The binder covers a patch of mostly loops on oxalate decarboxylase OxdC from Planctomycetota. Leucine and proline provide nonpolar footholds, serine and exposed backbone offer hydrogen bonds, and acidic side chains dot the surface, some on a short helix.

Target sequence: MSEYFVDKSGCKAQEIFPGIQIRTAAAQKMMLSWVDCEPGAIVELHSHPHEQVGVVIGGRARFIIGDEERVLQPGDLYRIPGGVPHKVIALDDGAQALDIFYPIREEYL

Starting minibinder, 70 residues long: NLAGRSSEEQLRYLLMMRIALKNTRRQLEAMLAKGLSSEERRRYYEDQMRWVEEQQRETRAAMEEWRRRN

The binder's first helix lies across target residues E44 to S47, G66 and P85. Its second helix meets the target's S47 to H50 stretch and the acidic pair E106 and E107. All structures and binding effects here are computed predictions, not experimental findings. Each variant is made from the running best, initially the starting design, and its replacements carry forward only if it ranks higher.

## Variant 1: position 24

The replacement is T to D at position 24, where the first helix hydrogen bonds to the backbone of target S47. Calculations indicate that it favors complex formation, and this becomes the running best. D24 keeps the backbone bond, adds one to the serine's side chain and rests against target H46 and S47. A carboxylate can accept hydrogen bonds through both oxygens, which probably suits this loop.

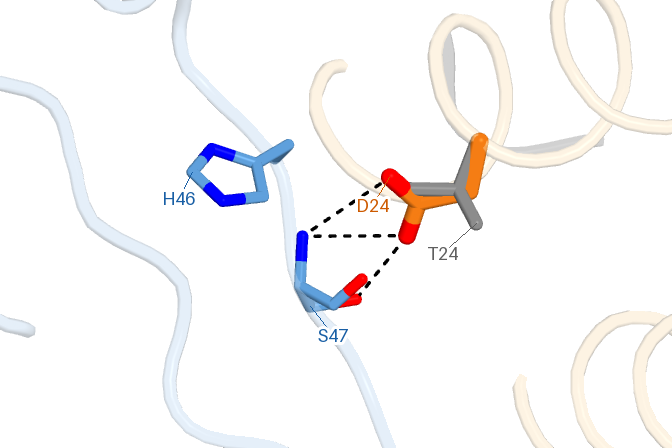
T to D at position 24 beside target H46 and S47, with the old side chain gray, the new one orange and target residues blue. Throughout, dashed lines are the polar contacts of just the one model drawn; the text goes by what most predictions agree on, which may be fewer bonds.

## Variant 2: position 44

Y to F at position 44 removes a hydroxyl from the second helix. The tyrosine lies against target E106 and E107, hydrogen bonding to H50, E107 and the E106 backbone. Predicted binding goes down sharply. F44 retains only the contact with E106, and binder Q48 loses target P49. The hydroxyl appears to anchor this helix.

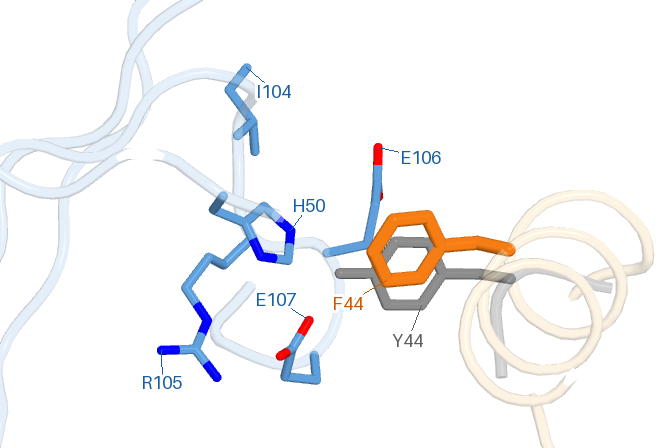
Y to F at position 44, with target H50, E106 and E107.

## Variant 3: positions 44 and 51

Y to N at position 44 shortens that same side chain, while W to L at position 51 removes a ring lying against target S47, H48, P49 and G83. With these modifications, computed affinity falls steeply, and no reliable bound arrangement emerges. Asparagine probably lacks tyrosine's reach and leucine lacks tryptophan's breadth, but their effects cannot be separated.

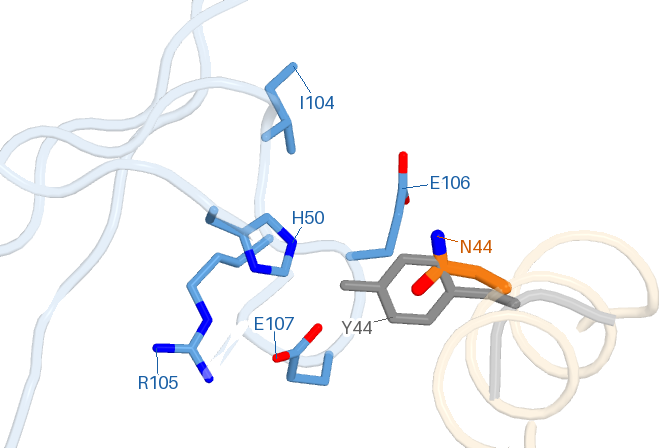
Y to N at position 44, with target H50, E106 and E107.

## Variant 4: positions 16 and 51

Here W to L at position 51 accompanies M to F at position 16, whose methionine reaches from the first helix to target L45, G66 and P85. Predicted affinity, with the running best as reference, decreases greatly. The binder's placement becomes uncertain. A rigid ring may fit poorly where methionine can bend, though losing the tryptophan could also account for the drop.

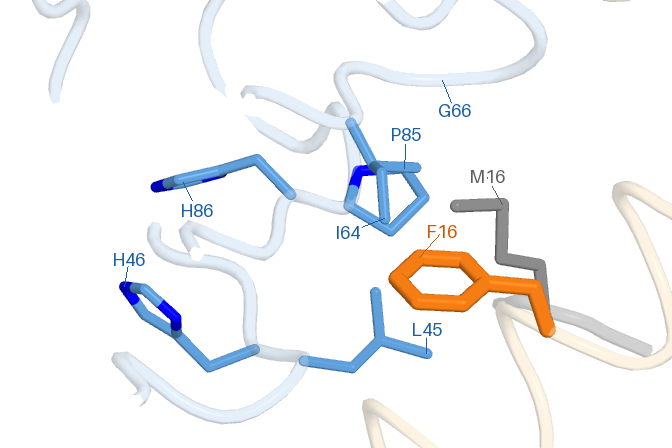
M to F at position 16, laid onto the earlier design's pose, near target L45, G66 and P85.

## Variant 5: positions 24 and 69

D to T at position 24 restores the original residue beside target H46 and S47. R to Q at position 69 alters the second helix's far end, away from the interface. Relative to the running best, the pair weakens the modelled association.

T24 keeps only the bond to the S47 backbone. Binder R26 and Q27 regain polar contacts with target E44, apparently without compensating. Given variant 1, losing the aspartate is the likely cause.

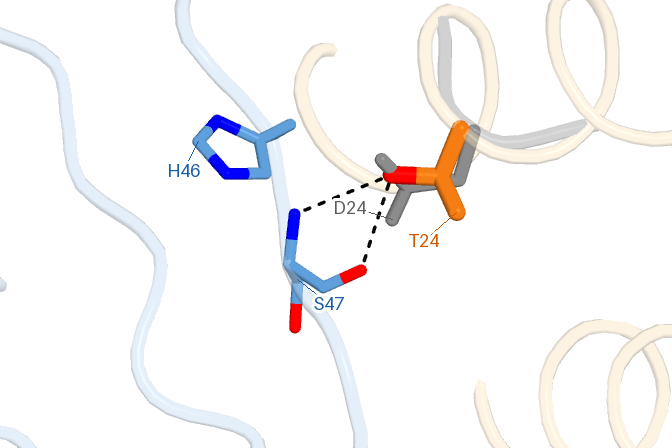
D to T at position 24, with target H46 and S47.

## Variant 6: positions 13 and 21

Y to V at position 13 removes a ring covering target G66 and P85, and L to F at position 21 enlarges a residue that grazes target S47. Edited this way, the binder is expected to bind far less strongly. It has no dependable placement. Valine covers less surface and is less suited to helices, which may explain this, but the added phenylalanine could contribute.

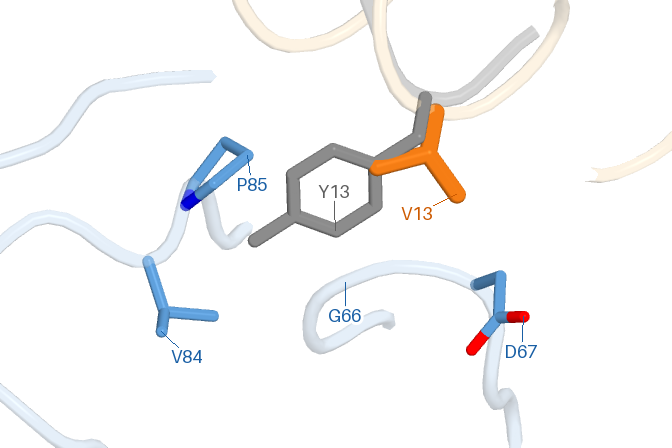
Y to V at position 13, with target G66, D67, V84 and P85.

## Variant 7: positions 20 and 44

A to M at position 20 lengthens a residue tucked against target L45, H46 and P85. Y to W at position 44 replaces the partner of target H50, E106 and E107. Calculations indicate that the combination strongly disfavors complex formation, leaving the bound geometry unresolved. Methionine may crowd a tight spot, and tryptophan lacks the hydroxyl. Either might be enough.

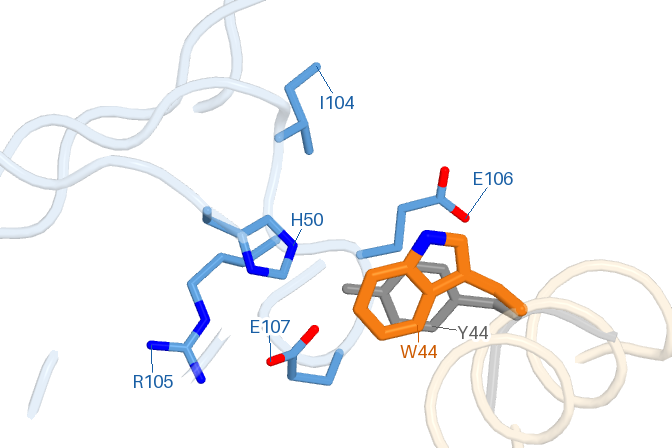
Y to W at position 44, laid onto the earlier design's pose, near target H50, E106 and E107.

## Variant 8: position 23

N to L at position 23 replaces a first-helix amide that hydrogen bonds to the backbone of target L45. Predicted binding goes down a long way, and the binder cannot be placed with confidence. Leucine is similar in size but its side chain cannot hydrogen bond, suggesting that this polar link helps hold the helix in register.

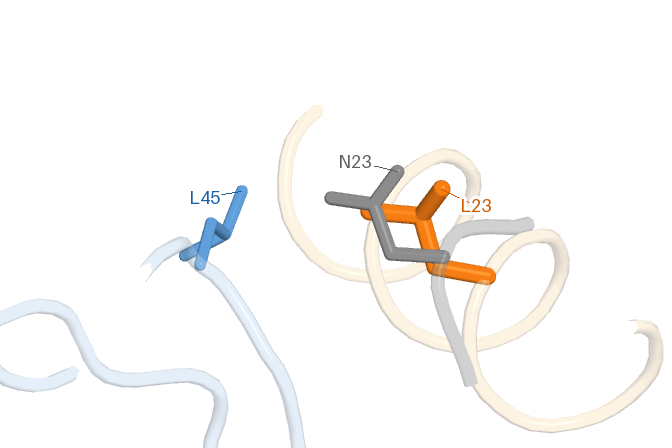
N to L at position 23, with target L45.

## Variant 9: position 40

E to R at position 40 reverses a charge on the second helix. The glutamate has no lasting contact, though it sits near target E106 in the starting design. With this modification, computed affinity rises, and R40 joins D24 in the running best. The arginine forms a salt bridge with E106, plausibly turning repulsion into attraction.

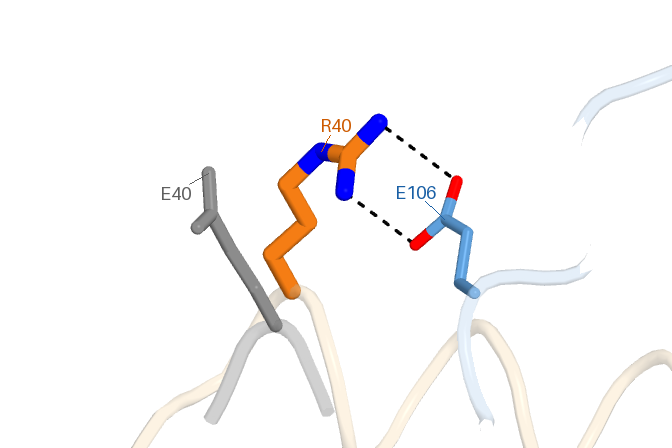
E to R at position 40, with target E106.

## Variant 10: position 5

R to N at position 5 changes the binder's opening loop, where arginine leans on target D67 and forms a salt bridge with it. Predicted affinity is roughly maintained, so R5 stays. N5 only brushes D67. The bridge may be worth little because water competes for exposed charges and loops tend to move.

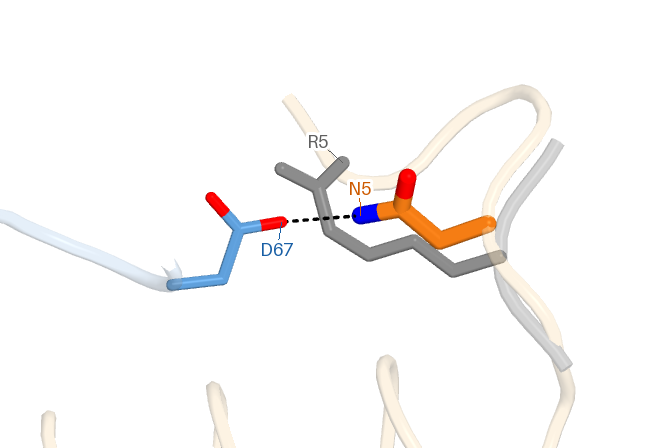
R to N at position 5, with target D67.

## Variant 11: position 41

R to K at position 41 swaps a second-helix residue that skims target E106 and E107. Relative to the running best, the modelled association is essentially unaltered. K41 lightly touches target E106 and L109. Both side chains are positive and neither engages closely, which probably makes them interchangeable.

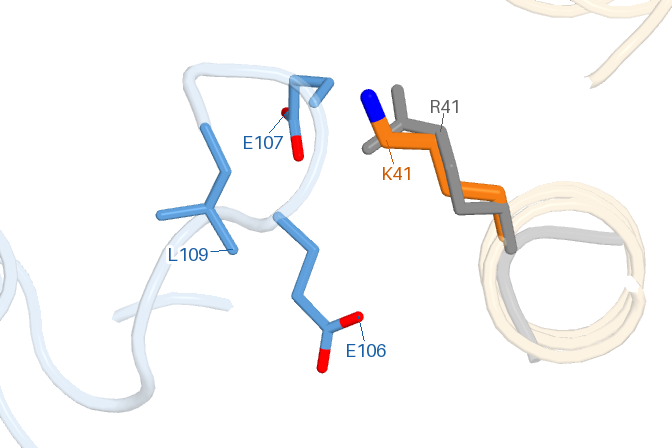
R to K at position 41, with target E106, E107 and L109.

## Variant 12: positions 5 and 44

R to H at position 5 replaces the partner of target D67, and Y to Q at position 44 replaces that of target H50, E106 and E107. So edited, the binder is expected to bind much less strongly. Binder H5 hydrogen bonds to D67, while Q44 merely rests against E106. Since position 5 tolerates asparagine, the tyrosine's lost hydrogen bonds are the likelier cause.

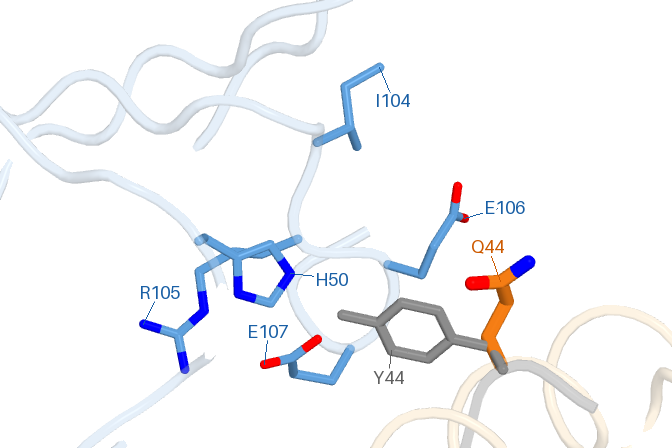
Y to Q at position 44, with target H50, E106 and E107.

## Variant 13: position 21

L to P at position 21 falls midway along the first helix, where leucine has only glancing contact with target S47. Calculations indicate that it disfavors complex formation. P21 makes no persistent contact, although binder Q27 now bonds to the backbone of target I16 and binder M31 meets target E107. These gains do not explain the decline. Proline, lacking a backbone NH, probably disturbs the helix.

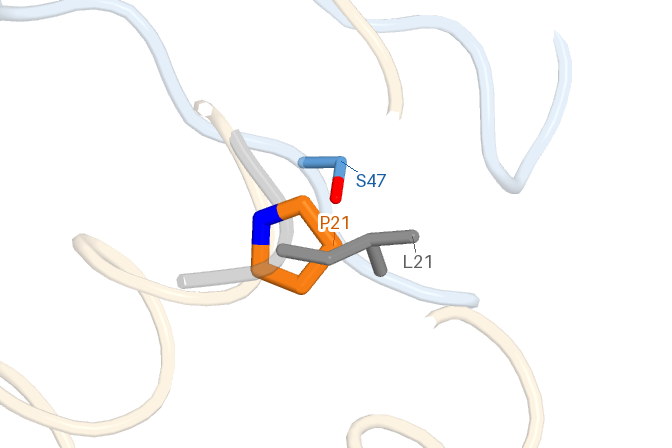
L to P at position 21, with target S47.

## Variant 14: position 24

D to A at position 24 removes the carboxylate that sits against target H46 and bonds to S47. Predicted binding goes down. A24 scarcely reaches the serine, although binder A20 gains contact with target P85. This supports the inference that aspartate's hydrogen bonds are what make it useful.

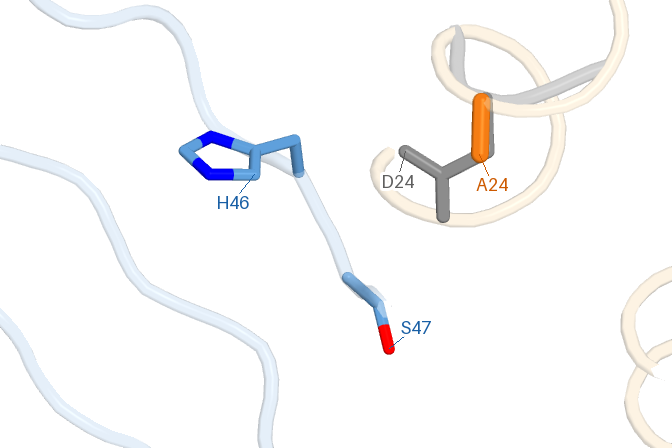
D to A at position 24, with target H46 and S47.

## Variant 15: positions 19 and 27

On the first helix, I to E at position 19 changes a residue touching target L45, and Q to R at position 27 changes one currently without a stable partner. With these modifications, computed affinity rises, and both enter the running best.

E19 still touches L45, while R27 lies against target F17. Binder N23 also regains contact with target E44, and binder R26 its salt bridge to that residue. Arginine's flat, charged tip suits aromatic rings, a plausible source of the gain, but neither replacement is tested alone.

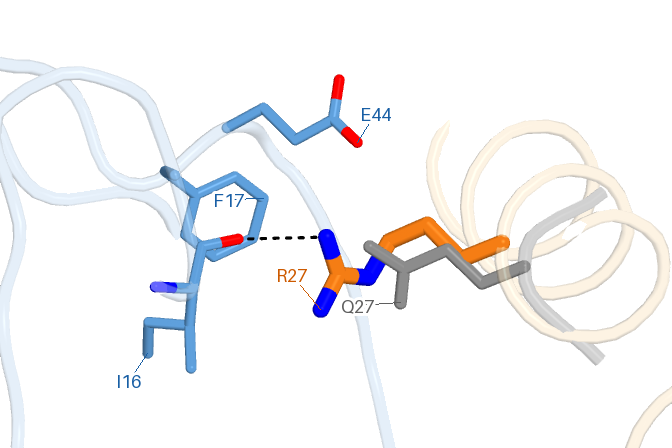
Q to R at position 27, with target I16, F17 and E44.

## Variant 16: positions 1 and 34

N to S at position 1 and K to A at position 34 alter the chain's beginning and the first helix's end, neither in sustained contact with the target. Predicted affinity, against the running best, is about maintained. The new residues find no partners either, presumably the reason so little changes.

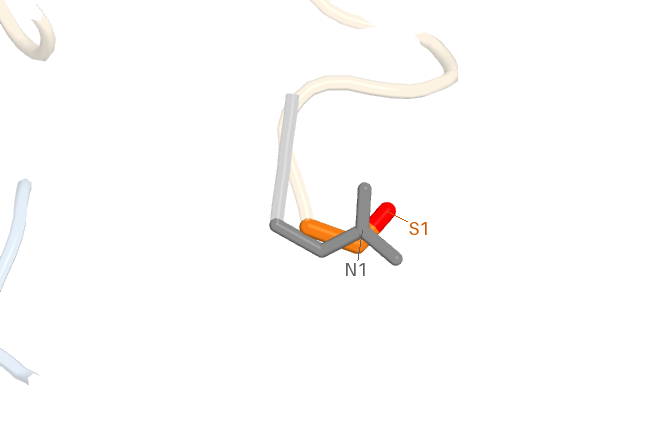
N to S at position 1, with no target residue close enough to draw.

## Variant 17: position 36

L to K at position 36 puts a charge in the loop between the binder's helices, where leucine has no regular target partner. Relative to the running best, the modelled association hardly changes. K36 is also unengaged, suggesting that positive charge needs a nearby partner to help.

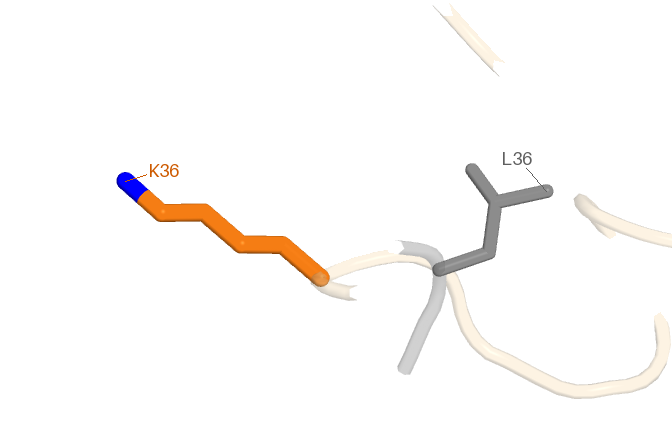
L to K at position 36, with no target residue close enough to draw.

## Variant 18: positions 5 and 7

R to K at position 5 changes the residue bridging to target D67. S to P at position 7 alters the start of the first helix, off the interface. With these replacements, the binder is expected to bind about as strongly, and neither is kept. K5 preserves the salt bridge and P7 remains unengaged. Proline is generally easier to accommodate at a helix's start than in its middle, which may explain the contrast with position 21.

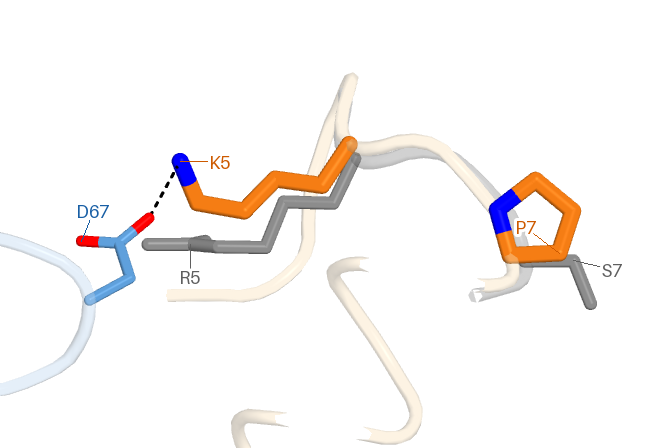
R to K at position 5 and S to P at position 7, with target D67.

## The resulting design

The overall best is variant 15, predicted to bind far better than the start, with a confidently modelled interface. It carries I to E at position 19, T to D at position 24, Q to R at position 27 and E to R at position 40.

Final sequence: NLAGRSSEEQLRYLLMMREALKNDRRRLEAMLAKGLSSERRRRYYEDQMRWVEEQQRETRAAMEEWRRRN

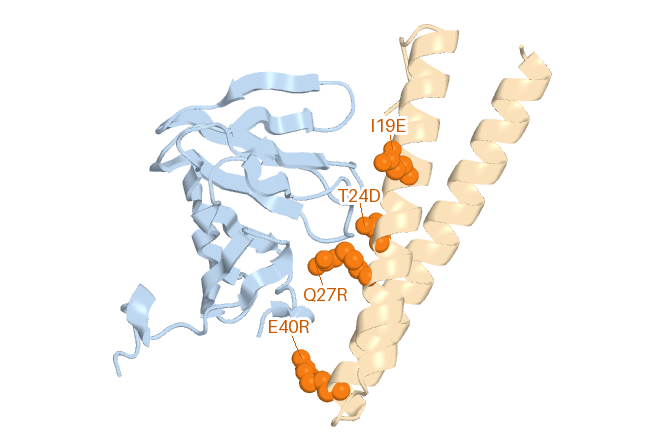
The final complex, with the target pale blue, the binder pale orange and side chains that differ from the start as orange spheres.

## What this target wants

The predictions favor well-placed hydrogen bonds on both helices: tyrosine at binder position 44 for target H50, E106 and E107, asparagine at 23 for the backbone of target L45, and aspartate at 24 for target S47. Single replacements support all three, as well as arginine at 40 opposite target E106. Binder E19 and R27 are favored as a pair, with the arginine reaching target F17.

Around these, the favored design keeps binder Y13, M16, M17 and a small A20 over the patch around target P85, and a broad W51 against target S47 to P49. Evidence for these is less direct, since M17 is never varied and the others change only in pairs. Binder positions 1, 5, 7, 34, 36 and 41 tolerate replacement without a predicted gain.

The predictions argue against removing the binder's Y44 hydroxyl, making position 23 or 24 nonpolar, facing target E106 with an acid, or putting proline in the middle of the first helix.